The starting design was a 115-residue nanobody directed at a bacterial toxin of the BrnT family. All structures and binding outcomes described here came from computational prediction, and none was measured.

Target sequence: MKLEWDAAKAALNLQKHGVAFEDATRVFLDGGRIESYDGREAYGEDRWATIGQVYTAVLYVVYTVRHEDTIRIISARRALSHEQKQYREANA

Starting nanobody: QLQLVESGGGLVQAGGSMRLSCAASRNIGNYQMGWHRQAPGKQRELVAKIGRISITYADSVKGRFTISRDNTKNTVYLQMNSLKVEDTAVYYCAAFSLGRFSIYWGQGTQVTVSS

Folding the sequences together gives this model.
């Protein structure tokens, strides 16, 4: 599994959300993470969303999968309260 | 509305094998799918889940159970080998969605492992 991202988008995401993409990659190490299709067919690439824990935070990370083996991170932010609830319920 | 129907449960002797199937009413390729189980008097617990890029197993079933999916048949499978009496439970298929999120559950199928 390879991880990549656009450096300019990573900088904007850090400025806007306070989440570094380097830290966001750790979401994929969480065995309790949940995910689903993000439903953005109009943008040409299928996007996926995942909710998982990174250190003490629960993050919402949007990504695409390229070439079956490469994850491209598109955005990352702290999960909203209802998203954190979804995460806890899936892991109860 | 996604509907899930489990099949393949029944009675099996300890050490035996059984395969559960979960038929979905629509395409499941966009869902994280899972199997949960509930033994009498116990809380429901995760057994296995399969997503876009990863598979997770409960520690109690690692090496014995295998989750798989066939998106062309809208079906998820649980191959259960080396069954133990403590595997006796109702097994539920689940699908997860993150939007206005809820977990879609099947009705469950009974698995009974006799000693």
């Amino acid at each position: 599994m390879k991880l990549e991202w656009d450096a300019a988008k990573a900088a904007l995401n850090l400025q806007k959300h306070g989440v570094a993409f380097e830290d966001a990659t750790r979401v994929f190490l969480d065995g309790g993470r949940i995910e689903s299709y993000d439903g953005r067919e109009a943008y040409g690439e299928d996007r996926w969303a995942t909710i998982g824990q990174v250190y003490t935070a629960v993050l919402y990370v949007v990504y695409t999968v390229r070439h079956e083996d490469t994850i491209r991170i598109i955005s990352a932010r702290r999960a909203l309260s209802h998203e954190q609830k979804q995460y806890r319920e899936a892991n109860a | 509305q996604l509907q899930l129907v489990e099949s393949g449960g029944g009675l099996v002797q300890a050490g035996g094998s059984m395969r559960l199937s979960c038929a979905a009413s629509r395409n499941i390729g966009n869902y994280q799918m899972g199997w949960h189980r509930q033994a009498p008097g116990k809380q429901r617990e995760l057994v296995a889940k399969i997503g876009r890029i990863s598979i997770t197993y409960a520690d109690s079933v690692k090496g014995r159970f295998t989750i798989s999916r066939d998106n062309t048949k809208n079906t998820v499978y649980l191959q259960m080998n080396s069954l133990k009496v403590e595997d006796t439970a109702v097994y539920y298929c689940a699908a997860f969605s993150l939007g206005r999120f809820s977990i879609y559950w099947g009705q469950g199928t009974q698995v009974t492992v006799s000693s």

Residues are numbered sequentially along each chain, not by an antibody scheme. The nanobody sat along the target strand running from Arg33 to Tyr37. In CDR1, Asn30 paired its backbone with target Tyr37, and Gln32 lay against target Glu35. In CDR2, Lys49 hydrogen-bonded to the target backbone from Gly31 to Arg33, while Arg52, Ile53 and Ser54 covered a patch that included target Phe28, Arg33, Trp48, Val65 and Ile71. In CDR3, Leu98 rested on the target's sheet, and Phe96 and Phe101 met a target helix at Ala90 and Gln86, respectively.

Each design was made from the best one so far, the incumbent, and compared with it. Mutations always refer to the nanobody.

## Design 1: N30D

N30D lowered predicted affinity and was not kept. Asn30 had lain against target Tyr37 and shared a backbone hydrogen bond with it, but the aspartate variant could not be placed reliably. The two side chains are close in size, so the added negative charge was the likely cause.

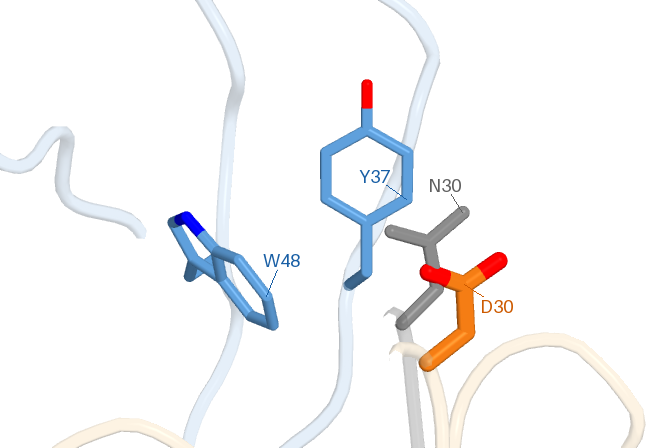
N30D beside target Tyr37 and Trp48, with the old side chain in gray, the new one in orange and target residues in blue. Here and below, any dashes link polar atoms that lie close in one sampled model; the discussion ignores those that don't recur across predictions.

## Design 2: F96R

Predicted affinity fell with F96R. The phenyl ring had rested on target Ala90, and no dependable binding mode emerged with arginine. An alanine methyl group presumably offered little to a long, charged side chain.

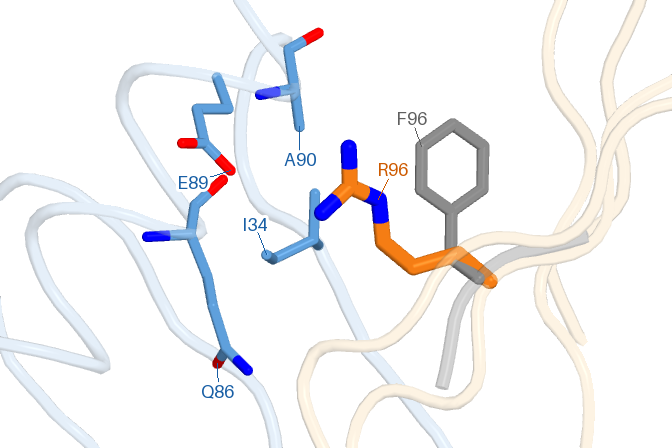
F96R, laid onto the earlier design's pose, with target Ile34, Gln86, Glu89 and Ala90.

## Design 3: R52G

R52G brought a drop in predicted affinity. Arg52 had covered target Trp48 and Val65 while its backbone bonded to target Glu35. The variant's placement was uncertain, plausibly because glycine removed that side-chain packing and loosened CDR2.

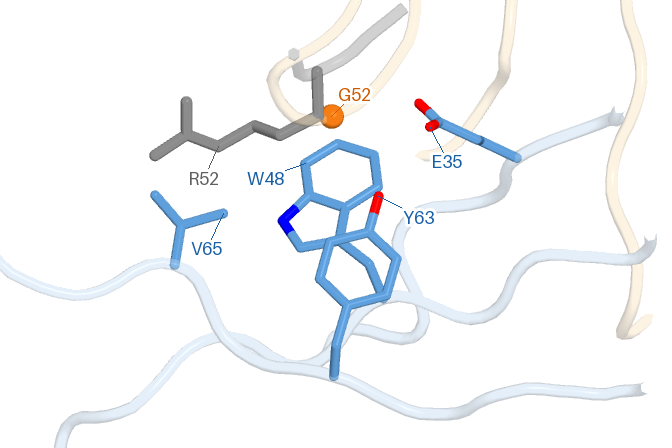
R52G with target Glu35, Trp48, Tyr63 and Val65.

## Design 4: T56Y

T56Y left predicted affinity about level, so the start remained the incumbent. Thr56 had only grazed target Gly31, whereas tyrosine settled against it, and binder Arg52 gained a salt bridge to target Glu68. These added contacts brought no clear benefit.

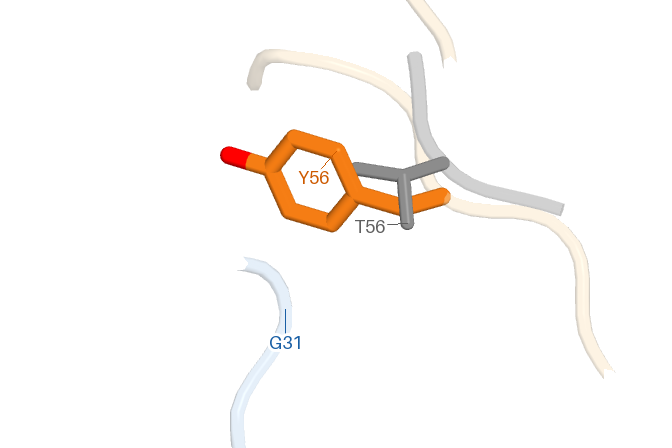
T56Y next to target Gly31.

## Design 5: S54W

With S54W, predicted affinity declined. The serine had hydrogen-bonded to target Arg33, and the tryptophan variant found no convincing position. Losing the hydroxyl, crowding the site with an indole, or both could account for this.

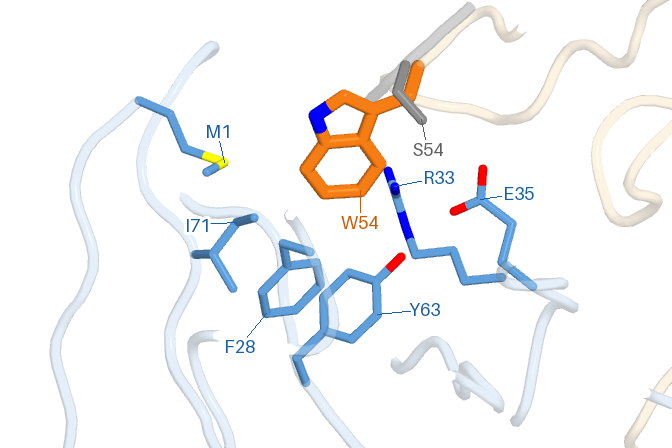
S54W among target Met1, Phe28, Arg33, Glu35, Tyr63 and Ile71.

## Design 6: L98V+F101N

L98V+F101N raised predicted affinity sharply and became the incumbent. Leu98 had touched target Ile34, Glu35, Ser36, Ala49 and Ile51. Valine kept the packing against Ile34, Glu35 and Ile51, reached target Tyr60, and made a backbone hydrogen bond to Ser36. Asn101 only brushed target Gln86, where the phenylalanine had rested. Elsewhere, binder Thr56 closed onto target Gly31 and binder Ile103 onto target Ala90.

The shorter, branched valine may have let CDR3 sit closer to the strand, but neither mutation was tried alone, so the credit belongs to the pair.

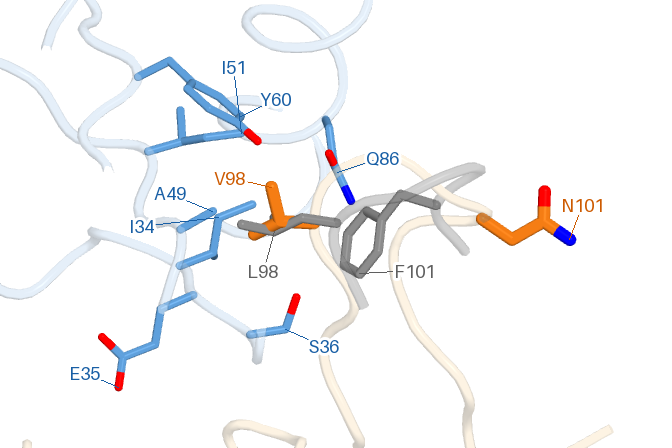
L98V+F101N with target Ile34, Glu35, Ser36, Ala49, Ile51, Tyr60 and Gln86.

## Design 7: S102E

Predicted affinity fell steeply with S102E. Ser102 had sat against target Gln86, and the glutamate bonded to that residue through its backbone. Binder His36 gained contacts with target Ala90 and Ala92, but binder Ile103 left Ala90 and binder Gln32 lost a hydrogen bond to the target Arg33 backbone. The larger, charged residue appears to have shifted the interface unfavorably.

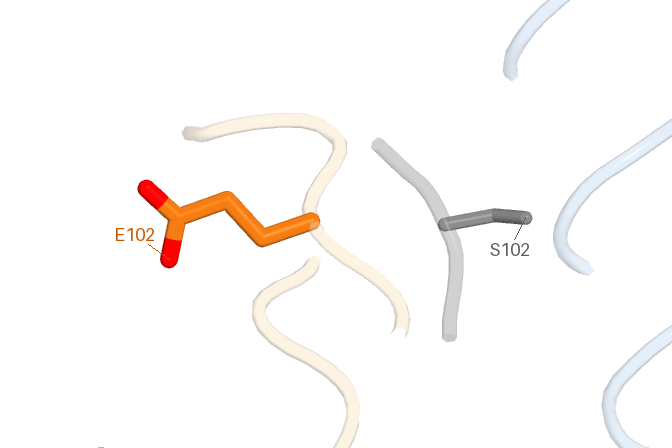
S102E, with the old binder laid onto the new pose and no target residue near enough to draw.

## Design 8: S97D

S97D increased predicted affinity and was carried forward. Serine and aspartate both made a backbone hydrogen bond to target Gln86, so the visible gains lay elsewhere. Binder His36 bonded to the backbone of target Ala90, binder Ile53 reached target Tyr63, and binder Val98 packed against target Ser36. Aspartate may have helped shape the loop, although its own contacts did not explain the rise.

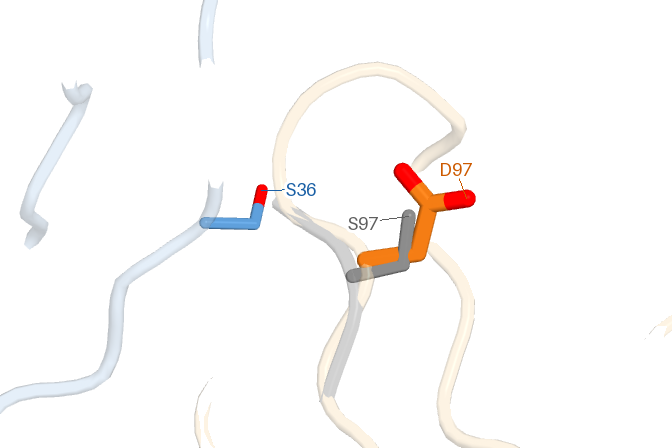
S97D near target Ser36.

## Design 9: G29N+G51I

G29N+G51I caused a large fall in predicted affinity. Position 29 stayed at the fringe of target Trp48, while Ile51 pressed against target Glu35 and Trp48, where glycine had hardly reached Glu35. Binder Gln32 lost its packing and backbone pairing with Glu35, along with its bond to target Arg33. The new bulk may have pushed CDR1 off the strand, though the two mutations could not be separated.

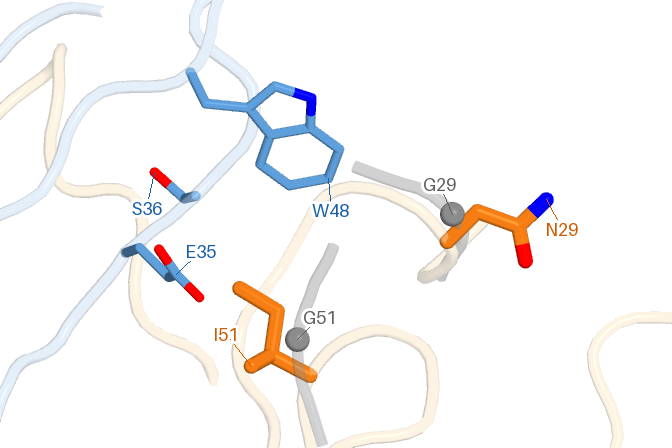
G29N+G51I with target Glu35, Ser36 and Trp48.

## Design 10: Q32R

Q32R cut predicted affinity severely. In the incumbent, Gln32 had hydrogen-bonded to the backbone of target Arg33 and Glu35 and lain against Ile34 and Glu35. Arginine gave no trustworthy complex, suggesting that its longer, charged side chain could not reproduce the amide's close fit.

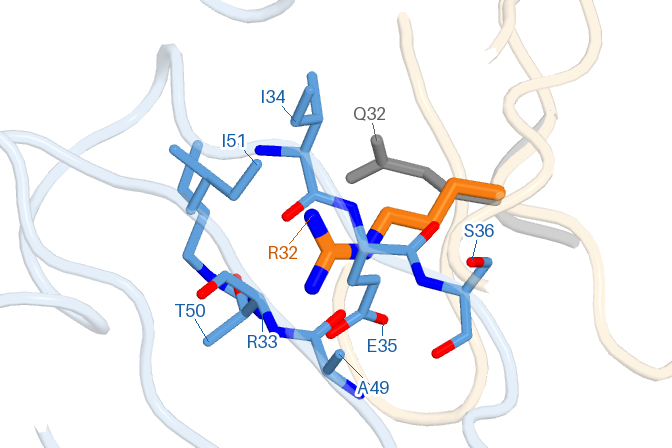
Q32R, laid onto the earlier design's pose, with target Arg33 to Ser36 and Ala49 to Ile51.

## Design 11: V98H

Predicted affinity dropped far below the incumbent's with V98H. Valine had fitted a largely hydrophobic patch formed by target Ile34, Ile51 and Tyr60. The variant had no well-defined placement, probably because the larger, more polar imidazole suited that patch poorly.

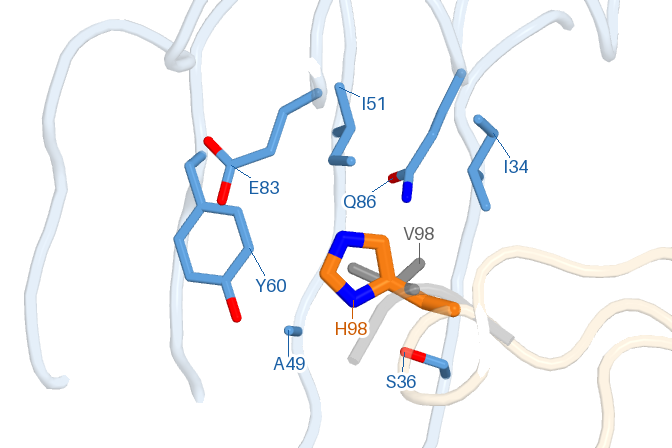
V98H with target Ile34, Ser36, Ala49, Ile51, Tyr60, Glu83 and Gln86.

## Design 12: I103N

With I103N, predicted affinity rose greatly, giving a new incumbent. Isoleucine had leaned on target Glu89 and Ala90. Asparagine instead engaged target Gln86, hydrogen-bonding to both its backbone and its side chain, and binder Asn101 drew against Gln86 too. This polar pairing seems to have outweighed the losses: a bond from binder Gln32 to target Glu35, and the packing of binder Ile53 and Val98 against target Tyr63 and Ser36, respectively.

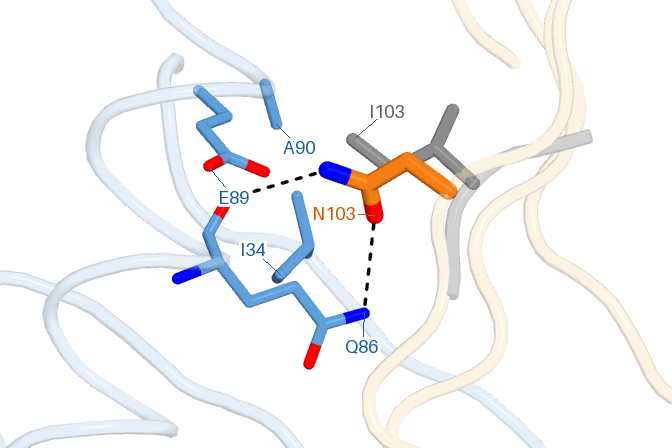
I103N with target Ile34, Gln86, Glu89 and Ala90.

## Design 13: F96L

F96L lowered predicted affinity substantially. Phe96 had spanned target Ile34 on the strand and Ala90 on the helix, but leucine reached only Ile34. Binder Ser102 and Asn103 also lost hydrogen bonds to target Gln86. Taken with F96R, this suggested that the site needed the ring's size and shape as well as its hydrophobicity.

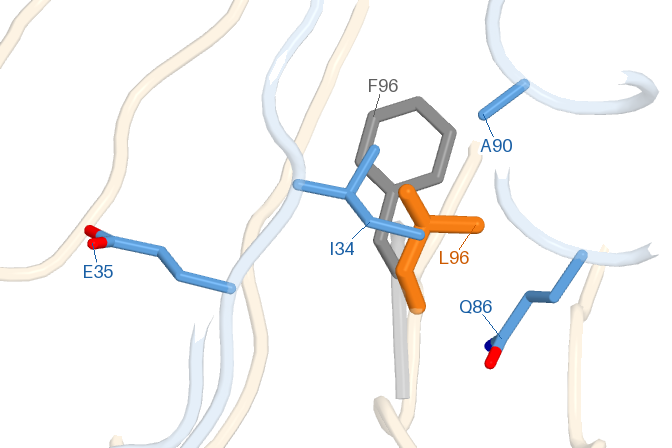
F96L with target Ile34, Glu35, Gln86 and Ala90.

## Design 14: D97K

The charge reversal D97K sent predicted affinity sharply down. The backbone bond to target Gln86 survived, but binder Gln32 lost its bond to target Arg33 and its packing and backbone pairing with target Glu35, gaining a side-chain bond to the Glu35 backbone instead. Aspartate thus fared best here, which could reflect a charge preference or an effect on loop shape.

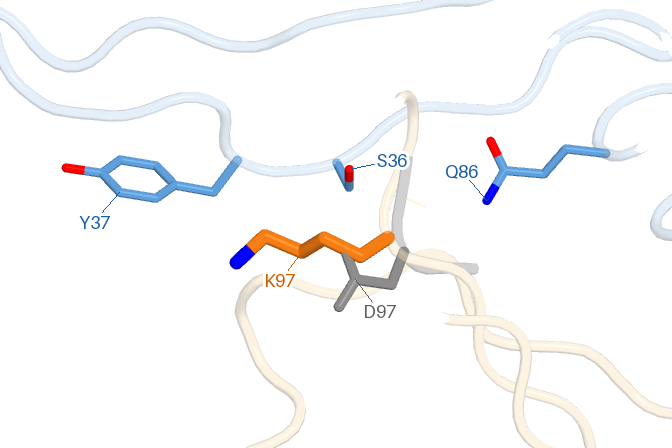
D97K near target Ser36, Tyr37 and Gln86.

## Design 15: Q32K

Q32K produced a steep fall in predicted affinity. Glutamine had held target Arg33 to Glu35 through hydrogen bonds and packing, and the lysine variant could not be positioned with any certainty. Both basic replacements fared badly despite the nearby target Glu35, implying that fit against the backbone mattered more than charge pairing.

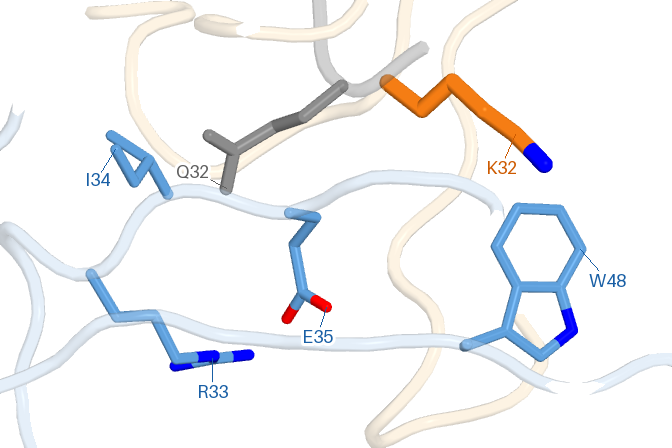
Q32K with target Arg33, Ile34, Glu35 and Trp48.

## Design 16: Y31Q+T56N

Predicted affinity fell heavily with Y31Q+T56N. Tyr31 had skimmed target Glu35, Ser36 and Trp48, whereas glutamine made no lasting contact. Asn56 lay on target Gly31 as threonine had. Despite some gains elsewhere, binder Asn30 and Gln32 lost their backbone pairing with target Tyr37 and Glu35. Tyr31 may have supported CDR1, but a contribution from T56N could not be excluded.

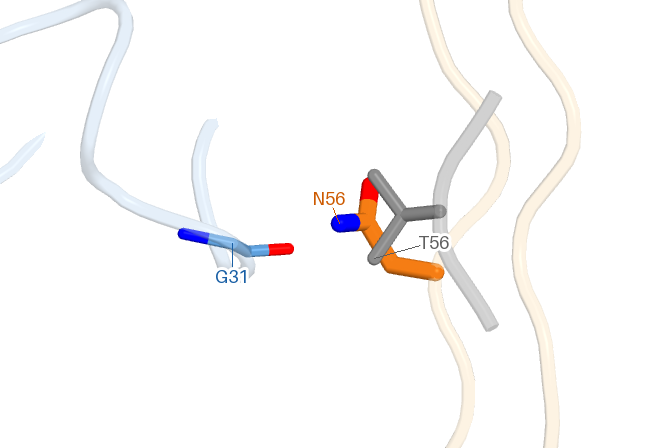
T56N next to target Gly31.

## Design 17: Y31W

Y31W greatly reduced predicted affinity. Tryptophan kept tyrosine's faint contact with target Glu35 and Ser36, but not with Trp48. Binder Gln32 exchanged its bond to the target Arg33 backbone for one to Glu35 while losing its packing there, and binder Arg52 lost its salt bridge to target Glu68. Tyr31 therefore seemed to matter mainly by positioning its neighbors.

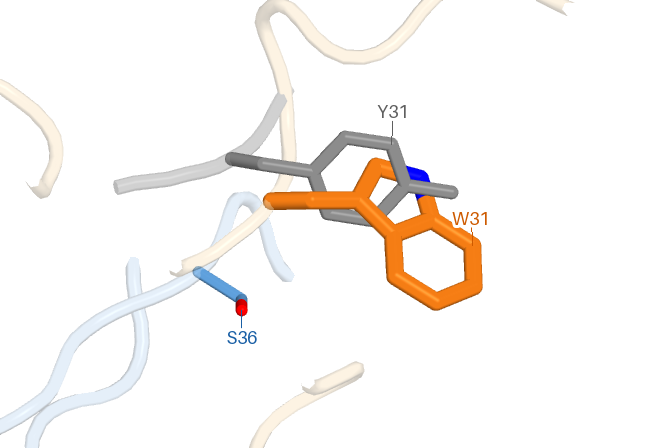
Y31W near target Ser36.

## Design 18: R52G

R52G, now made in the later incumbent, lowered predicted affinity again and was set aside. This time the complex could be placed, and glycine kept the backbone bond to target Glu35. The packing against target Trp48 and Val65 and the salt bridge to Glu68 were gone, which pointed to a contribution from the arginine side chain itself.

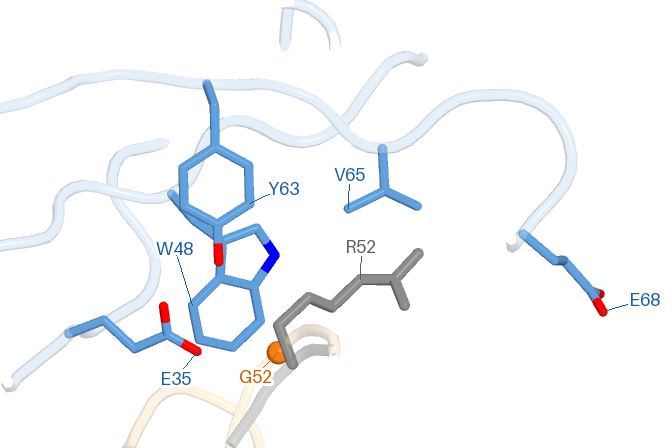
R52G with target Glu35, Trp48, Tyr63, Val65 and Glu68.

## The final design and the target's preferences

Design 12 was the best overall, carrying S97D+L98V+F101N+I103N, all in CDR3. Its predicted affinity was far above that of the start, and its interface was modelled with confidence.

Final nanobody: QLQLVESGGGLVQAGGSMRLSCAASRNIGNYQMGWHRQAPGKQRELVAKIGRISITYADSVKGRFTISRDNTKNTVYLQMNSLKVEDTAVYYCAAFDVGRNSNYWGQGTQVTVSS

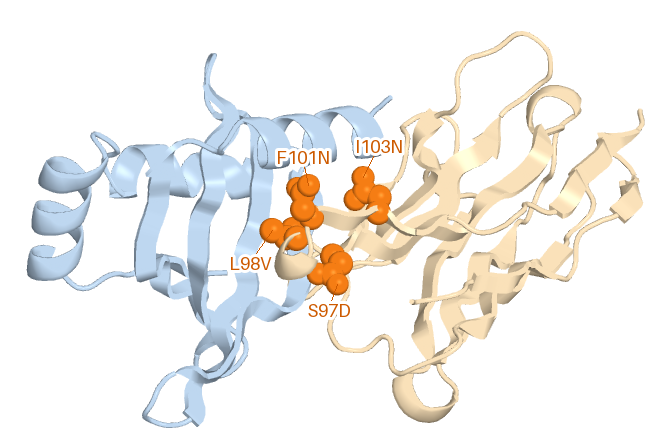
The whole final complex, with the target in pale blue, the binder in pale orange and the side chains that differ from the start as orange spheres.

The predictions favored a binder that held both the target's Arg33 to Tyr37 strand and its helix around Gln86. Along the strand, they preferred neutral amides at binder positions 30 and 32, with tyrosine between them. In CDR2, they favored arginine at 52 for packing and a salt bridge, and a small hydrogen-bonding serine at 54. Binder Lys49 and Ile53 also carried contacts but were never varied, while position 56 tolerated tyrosine.

In CDR3, the preferred pattern was phenylalanine at 96 to bridge strand and helix, aspartate at 97, compact valine at 98 together with asparagine at 101, serine at 102, and asparagine at 103 to bond with target Gln86.

The predictions argued against positive charge at binder positions 32, 96 and 97, negative charge at 30 and 102, tryptophan at 31 or 54, leucine at 96, histidine at 98, and enlarging glycines 29 and 51 together. Several large falls in predicted affinity coincided with a disturbed Gln32 even as new contacts appeared elsewhere, which made its fit against the target strand a feature worth preserving.